# Shaping a helical minibinder against a Flavobacteriaceae response regulator

A phenylalanine stood out at the start of a target helix, between a proline-containing loop and a stretch rich in acidic residues. This site belonged to a response regulator from Flavobacteriaceae, and a 94-residue minibinder lay across it with two helices. All structures and outcomes here were computed, and none was tested by experiment.

Target sequence: MELQKLHLMLADDDSDDCEFFQEAVDEISEKCNLTIVNNGVELMKFLESETANLPHIIFLDLNMPRKSGMECMAEIKASARLDHIPIIVYSTSLDQAVVNELYQLGALHYIQKPAEFTSIKKVIEKALILFKDAKLPSRSKEHFIIQP

Starting binder: GELEELRRLKAELDRILGEYKPYLDAMLEEEREQMAEVEKLRGRLGDEEIEELKNAVDRKLNPLIHPIDAPFTRRYAVVRKAYLKLYLKIRRRQ

Predicted structure:
Amino acid sequence: MELQKLHLMLADDDSDDCEFFQEAVDEISEKCNLTIVNNGVELMKFLESETANLPHIIFLDLNMPRKSGMECMAEIKASARLDHIPIIVYSTSLDQAVVNELYQLGALHYIQKPAEFTSIKKVIEKALILFKDAKLPSRSKEHFIIQP
Amino acid sequence: GELEELRRLKAELDRILGEYKPYLDAMLEEEREQMAEVEKLRGRLGDEEIEELKNAVDRKLNPLIHPIDAPFTRRYAVVRKAYLKLYLKIRRRQ
């Protein structure tokens, strides 16, 4: 029985950021399946499908059309079926009120999108290590935000 | 040429982050100090009261923490993408 690949999801409407993320996933040594959706409606439709293979980790952009990342976070964490999926917020913004709200909603981390390609790879690799460890790190306000 | 532009974009990124980070670090240090004072009260107060005090610290300090306003976010987002696109373009040619 072969081990199944980890399934990563990126929800982001910016085609450049999706390209950067895909290229980083292609270069890390751990092989992963990547699903990309471009708005919150597509994200929720995928997650609510009875036939979908749920992702192991979601990287979630906040500023998406139709349904925002904040709205998606609230819906995912309110769902008993979905609330176990680790969510890493992945945004260029550091709005403090939004950061605080996402912490209260149960997001694992809030990451400002890095400017260095190697940092994008490192963030993805860190998320994979945390998932394989089968333990989520203790959540604290001091460690919630990760900056470049 | 492309390498010169890459260096220019990198320098601009360093400048943007350098202007913001010292302010953010100072305000987070202030928040950490106030949260530590609240934690000293835990033996005298219950957990619910401690959380109420922490929320009050957040409400006081959030408006004073360097505003992560649209100008900074927009500057970072634009320059970051330009840098990453050019970096990957050059790297792919190698």
């Amino acid at each position: 029985m072969e081990l199944q690949k980890l399934h990563l999801m990126l929800a982001d409407d910016d085609s450049d950021d999706c390209e950067f993320f895909q290229e980083a996933v292609d270069e890390i040594s751990e092989k992963c399946n990547l699903t990309i959706v471009n708005n919150g409606v597509e994200l929720m439709k995928f997650l609510e499908s009875e036939t979908a293979n749920l992702p192991h980790i979601i990287f979630l952009d906040l500023n998406m059309p139709r349904k925002s990342g904040m709205e998606c976070m609230a819906e995912i964490k309110a769902s008993a079926r979905l609330d176990h999926i680790p969510i890493i917020v992945y945004s260029t913004s550091l709005d403090q009120a939004v950061v605080n709200e996402l912490y209260q909603l149960g997001a694992l981390h809030y990451i400002q999108k890095p400017a260095e390609f190697t940092s994008i790879k490192k963030v993805i690799e860190k998320a994979l290590i945390l998932f394989k460890d089968a333990k989520l790190p203790s959540r604290s306000k001091e460690h919630f935000i990760i900056q470049p | 040429g492309e390498l010169e532009e890459l260096r220019r974009l990198k320098a601009e990124l360093d400048r943007i982050l350098g202007e913001y980070k010292p302010y953010l670090d100072a305000m987070l240090e202030e928040e950490r100090e106030q949260m530590a004072e609240v934690e000293k009260l835990r033996g005298r107060l219950g957990d619910e009261e401690i959380e109420e005090l922490k929320n009050a610290v957040d409400r006081k300090l959030n408006p004073l923490i360097h505003p992560i306003d649209a100008p900074f976010t927009r500057r970072y987002a634009v320059v970051r993408k330009a840098y990453l696109k050019l970096y990957l373009k050059i790297r792919r040619r190698q």

## The 113–116 loop and its neighbors

The predicted binding outcome for Y83→R, compared with the starting design, was a wash. On binder helix 2, the tyrosine had only grazed target A115 and E116. Arginine hydrogen-bonded to the A115 backbone and formed a salt bridge with E116, but binder K10 lost its own bridge to E116 and some nearby packing disappeared. The changes may have canceled out, and Y83 stayed.

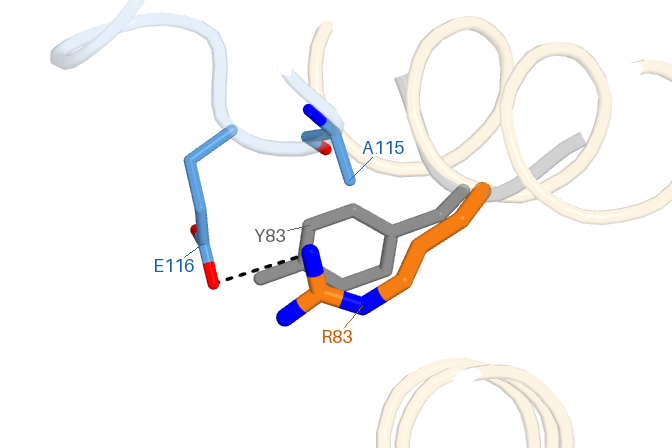
Y83→R beside target A115 and E116, with the old side chain in gray, the new one in orange and target residues in blue. Here and below, any dashes link polar atoms that lie close in one sampled model; a bond that most other predictions lack is treated as absent in the text.

Our model suggested that K10→Y with L84→E severely hindered recognition of the target. K10, on binder helix 1, had paired with target E116, while L84, on helix 2, had nestled among target F20, A115, E116, F117 and I120. The variant could not be placed reliably and was dropped. Burying a carboxylate in that largely nonpolar patch was probably costly, although neither mutation was tested alone.

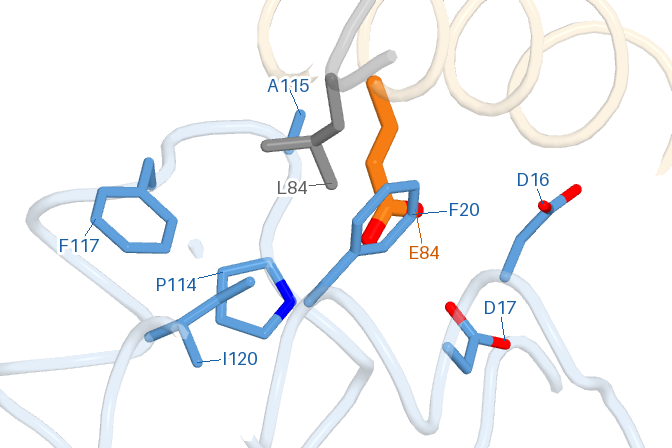
L84→E overlaid on the earlier design's pose, near target F20, A115, F117 and I120.

With R80→D installed, the design was predicted to be a far inferior binder. This helix 2 arginine had formed a salt bridge with target D17, hydrogen-bonded to the backbone of K113 and P114, and lain along the loop through A115. No dependable pose emerged, but aspartate presumably lacked the reach and hydrogen-bond donors to do the same work.

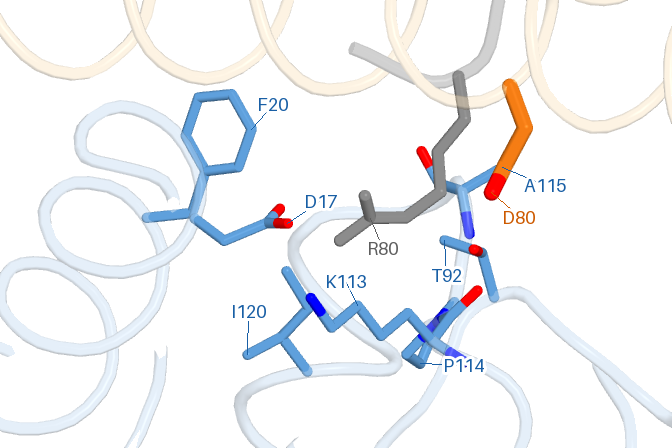
R80→D overlaid on the earlier design's pose, near target D17, K113, P114 and A115.

The computed outcome for R80→E, again compared with the starting design, was a large loss, and the binder's placement was uncertain. Glutamate offered more length than aspartate, yet it too could neither pair with target D17 nor donate hydrogen bonds to the loop. Binder R80 was retained.

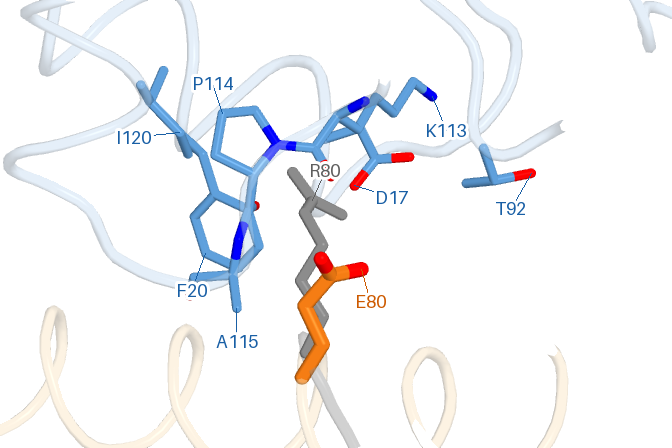
R80→E with target D17, K113, P114 and A115.

## Around target Q96 and K141

Our model suggested that M27→F enhanced recognition of the target. The methionine, on binder helix 1, had made no lasting contact, whereas phenylalanine rested against target Q96. Binder L17, L24 and N55 also gained packing on target L94, Q96 and Q104, respectively, although binder L13, I65 and Y76 lost some. The broad, rigid ring may have helped seat helix 1. This became the best design so far.

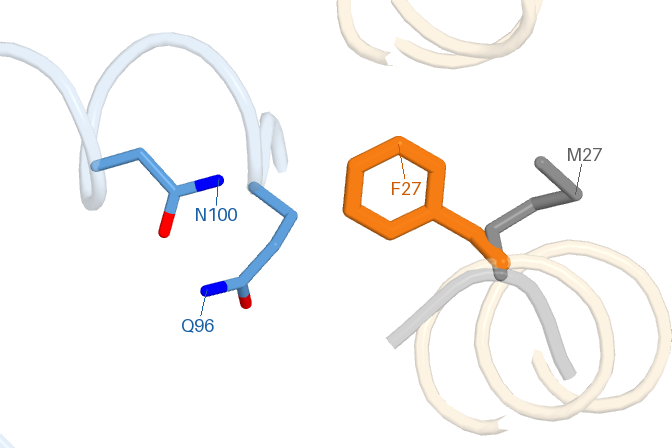
M27→F near target Q96 and N100, with the old binder overlaid on the new pose.

With V38→I added, the binder was expected to be equivalent to the best design so far. Neither side chain at this helix 1 position consistently reached the target, so the extra carbon probably had little to act on. The mutation was not kept.

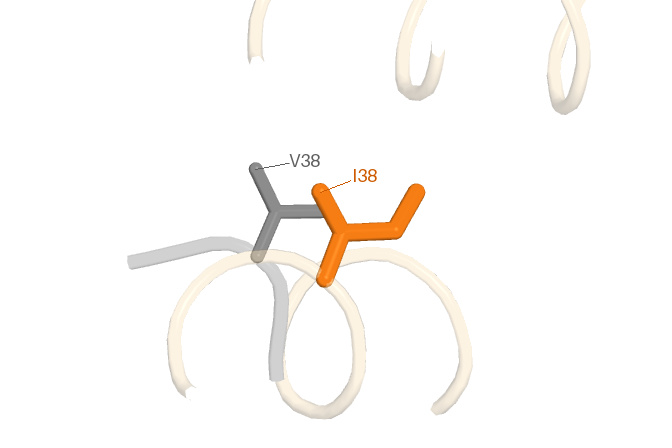
V38→I, with no target residue close enough to be drawn.

The predicted outcome for E31→R, against the best design so far, was about even. On binder helix 1, glutamate had hydrogen-bonded to target N100 and formed a salt bridge with K141. Arginine reached the K141 backbone but brought like charges together. Binder L13, N62 and Y76 gained contacts while L17, Y20 and L24 lost some, a rearrangement that may have offset the missing bridge. E31 stayed.

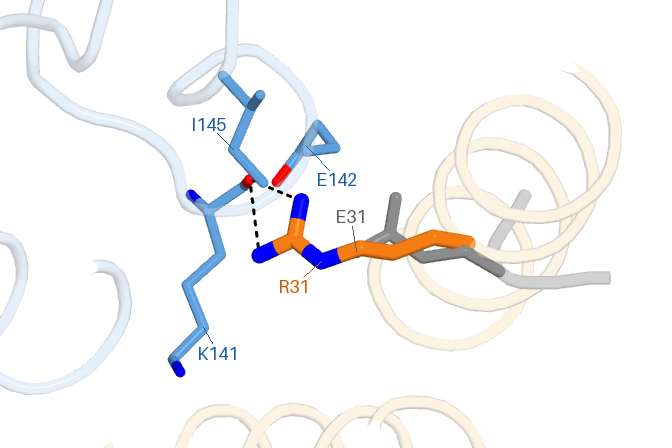
E31→R near target K141, E142 and I145, with the old binder overlaid on the new pose.

## The loops bearing target L94 and A115

Our model suggested that L13→I with F72→Y improved recognition. On binder helix 1, isoleucine settled against target A115, which leucine had only brushed. On helix 2, either aromatic ring merely skimmed target L94. Binder D69 gained packing on L94, and binder Y76 gained packing on target Q112 and a hydrogen bond to the A115 backbone. Neither mutation could be credited separately, and both were carried forward.

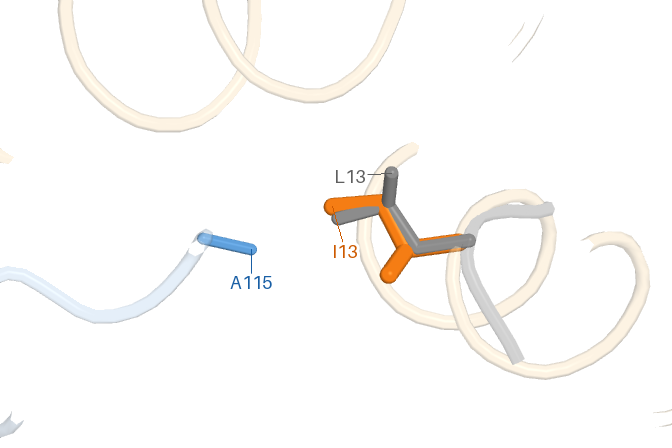
L13→I beside target A115.

With D69→A installed, the design was predicted to be a far superior binder. The helix 2 aspartate had touched target L94 and D95 and hydrogen-bonded to the Q96 backbone, but it had also held a negative charge close to D95. Alanine kept the D95 packing, and binder I65 gained contact with target A97. Relief from repulsion probably outweighed the lost hydrogen bond. This became the best design so far.

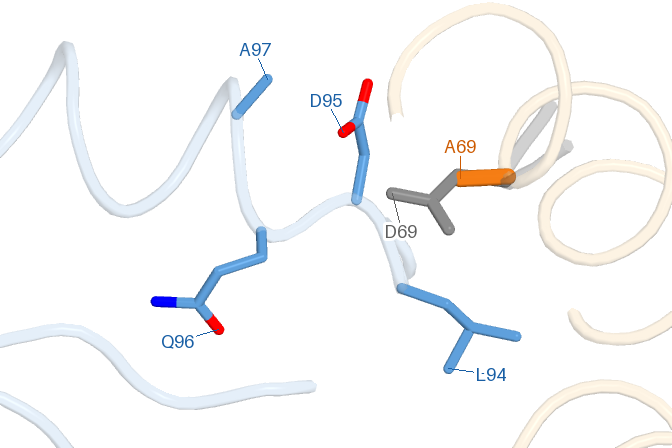
D69→A beside target L94, D95, Q96 and A97.

The modelled outcome for R80→P, relative to that design, was a large loss, with no trustworthy pose. Like the acidic replacements, proline could not supply arginine's bonds to target D17 and the loop backbone, and it may also have distorted binder helix 2. It was discarded.

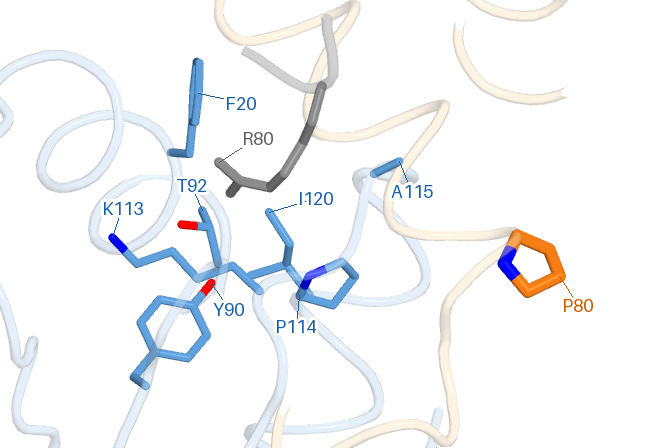
R80→P overlaid on the earlier design's pose, near target T92, K113, P114 and A115.

## From target N100 across to F20

Our model suggested that E31→R, applied to the best design so far, now hindered recognition. Binder E31's bonds to target N100 and K141 gave way to a glancing contact with N100. Binder D58 also lost its bonds to those residues, and binder N55 left target Q104. A mutation tolerated earlier apparently found no compensation in this background, and it was set aside.

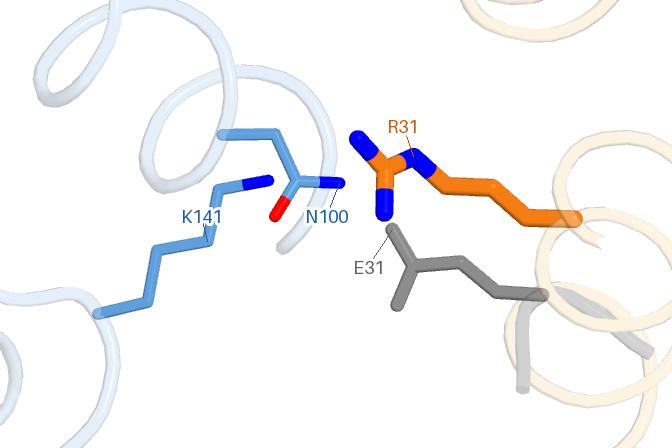
E31→R with target N100 and K141.

With Y20→V and L84→Y installed, the binder was predicted to be much weaker. On binder helix 1, valine gave up Y20's backbone hydrogen bond and close packing with target L94. Binder Y84 still met target F20, F117 and I120 and added a hydrogen bond to the P114 backbone, but binder L24, E31 and N55 lost contacts. Either lost support at L94 or a poorer fit in leucine's place could have explained the result. The pair was dropped.

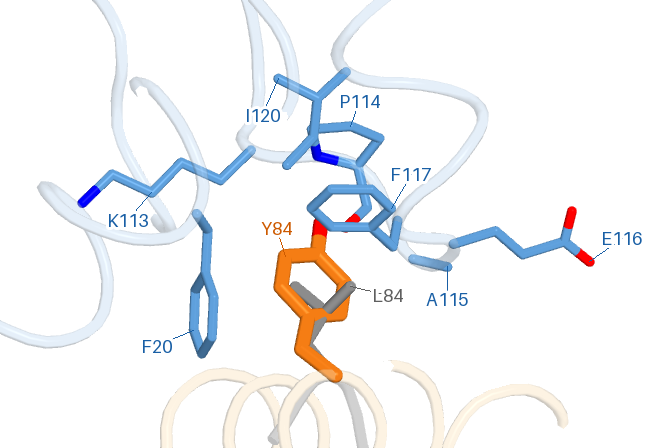
L84→Y among target F20, P114, F117 and I120.

## Along target T92–A97 and back to A115

The computed outcome for F27→H with T73→Q, against the best design so far, was a loss. Binder H27 still leaned on target Q96. On helix 2, glutamine kept threonine's contacts while adding a hydrogen bond to target S93 and packing on L94. However, binder L24, N55 and D58 lost contacts with target Q96, Q104 and N100, respectively. Those losses may have outweighed the local gains, though the mutations' effects were not separated. Neither was kept.

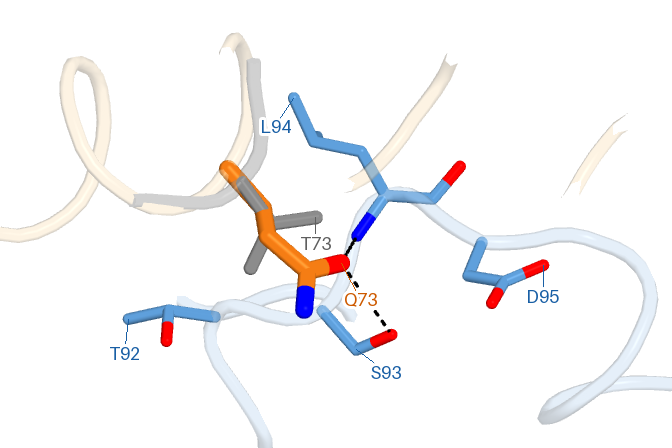
T73→Q beside target T92, S93, L94 and D95.

Our model suggested that N62→D with A77→K left recognition essentially unchanged. Both lay on binder helix 2. Aspartate preserved asparagine's packing on target A97 and hydrogen bond to N100, and lysine touched target T92 as alanine had. Neither new charge found a salt-bridge partner, which may explain the lack of benefit. The pair was not carried forward.

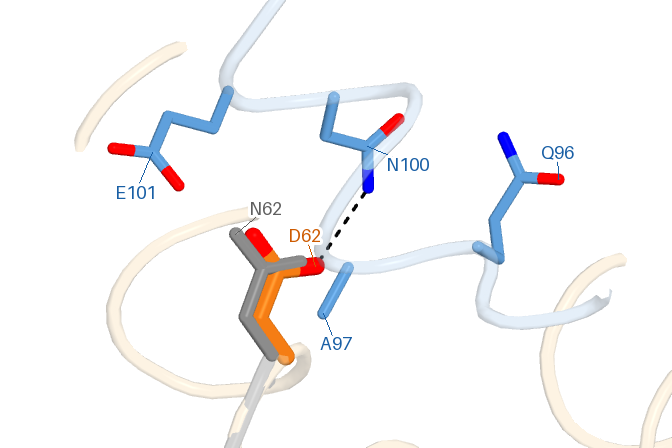
N62→D near target Q96, A97, N100 and E101.

With I65→N installed, the design was expected to be an inferior binder. This helix 2 position traded packing on target A97 for a hydrogen bond to D95. Binder F27 and H66 gained contacts, while L24, E31 and N55 lost some. The new bonds perhaps failed to repay the cost of stripping water from an amide and removing nonpolar surface, and I65 stayed.

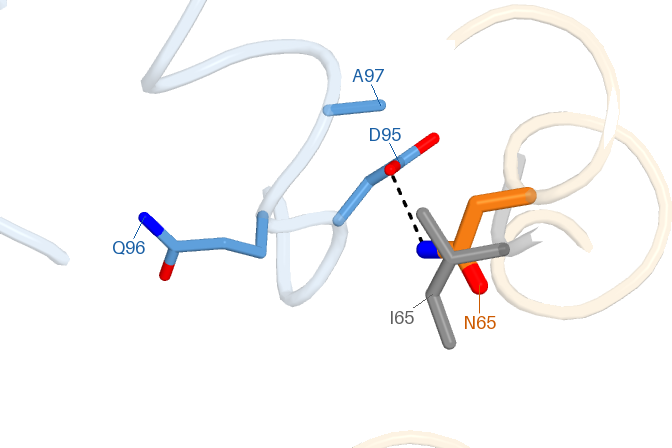
I65→N beside target D95, Q96 and A97.

The predicted outcome for I13→V, compared with the best design so far, was a wash. Both β-branched side chains reached from binder helix 1 to target A115, suggesting that the smaller one sufficed. I13 was retained.

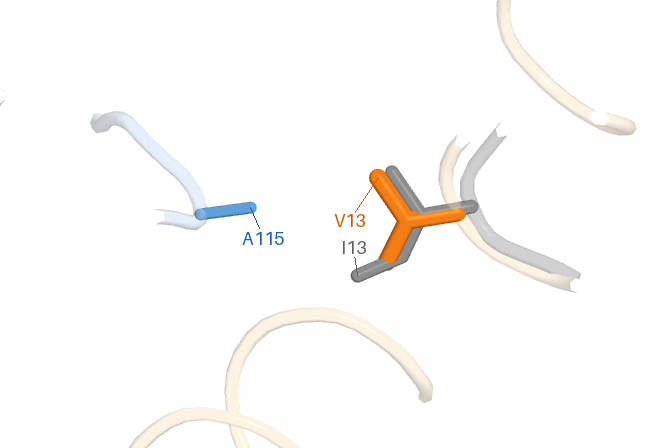
I13→V beside target A115.

## The whole interface

The best design overall carried L13→I, M27→F, D69→A and F72→Y. It was predicted to bind far better than the starting design, and its interface was modelled with confidence.

Final binder: GELEELRRLKAEIDRILGEYKPYLDAFLEEEREQMAEVEKLRGRLGDEEIEELKNAVDRKLNPLIHPIAAPYTRRYAVVRKAYLKLYLKIRRRQ

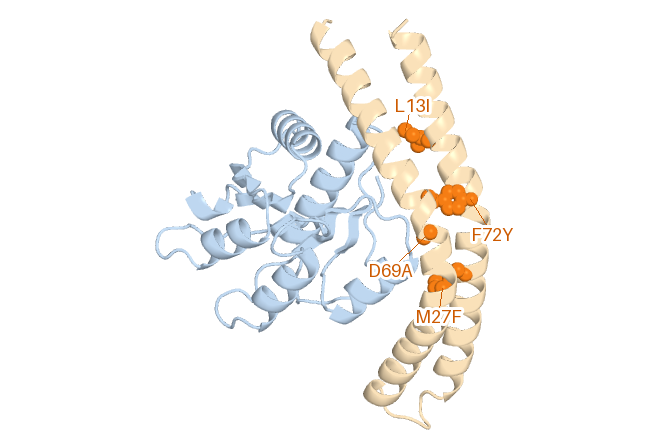
The final complex, with the target in pale blue, the binder in pale orange and side chains that differ from the start as orange spheres.

The predictions favored arginine at binder position 80, linking target D17 to the loop backbone, and leucine at 84, against target F20, F117 and I120. Nearby, binder Y87 and L88 covered F117, while binder K81, K85, R91 and R92 met the target's acidic stretch, though these positions were never varied. Along target L94–A97, the favored binder had tyrosine at 20, phenylalanine at 27, a nonpolar side chain at 65 and a small, uncharged one at 69. Glutamate at binder 31 suited target N100 and K141, and isoleucine or valine at 13 suited target A115.

The predictions argued against an acid or proline at binder 80, a negative charge beside target D95, and asparagine at binder 65. Less certainly, because they came in pairs, they also disfavored glutamate or tyrosine at binder 84, valine at 20, and histidine at 27 with glutamine at 73. Overall, they favored matched charges and snug packing over extra hydrogen bonds that came at the expense of contacts elsewhere.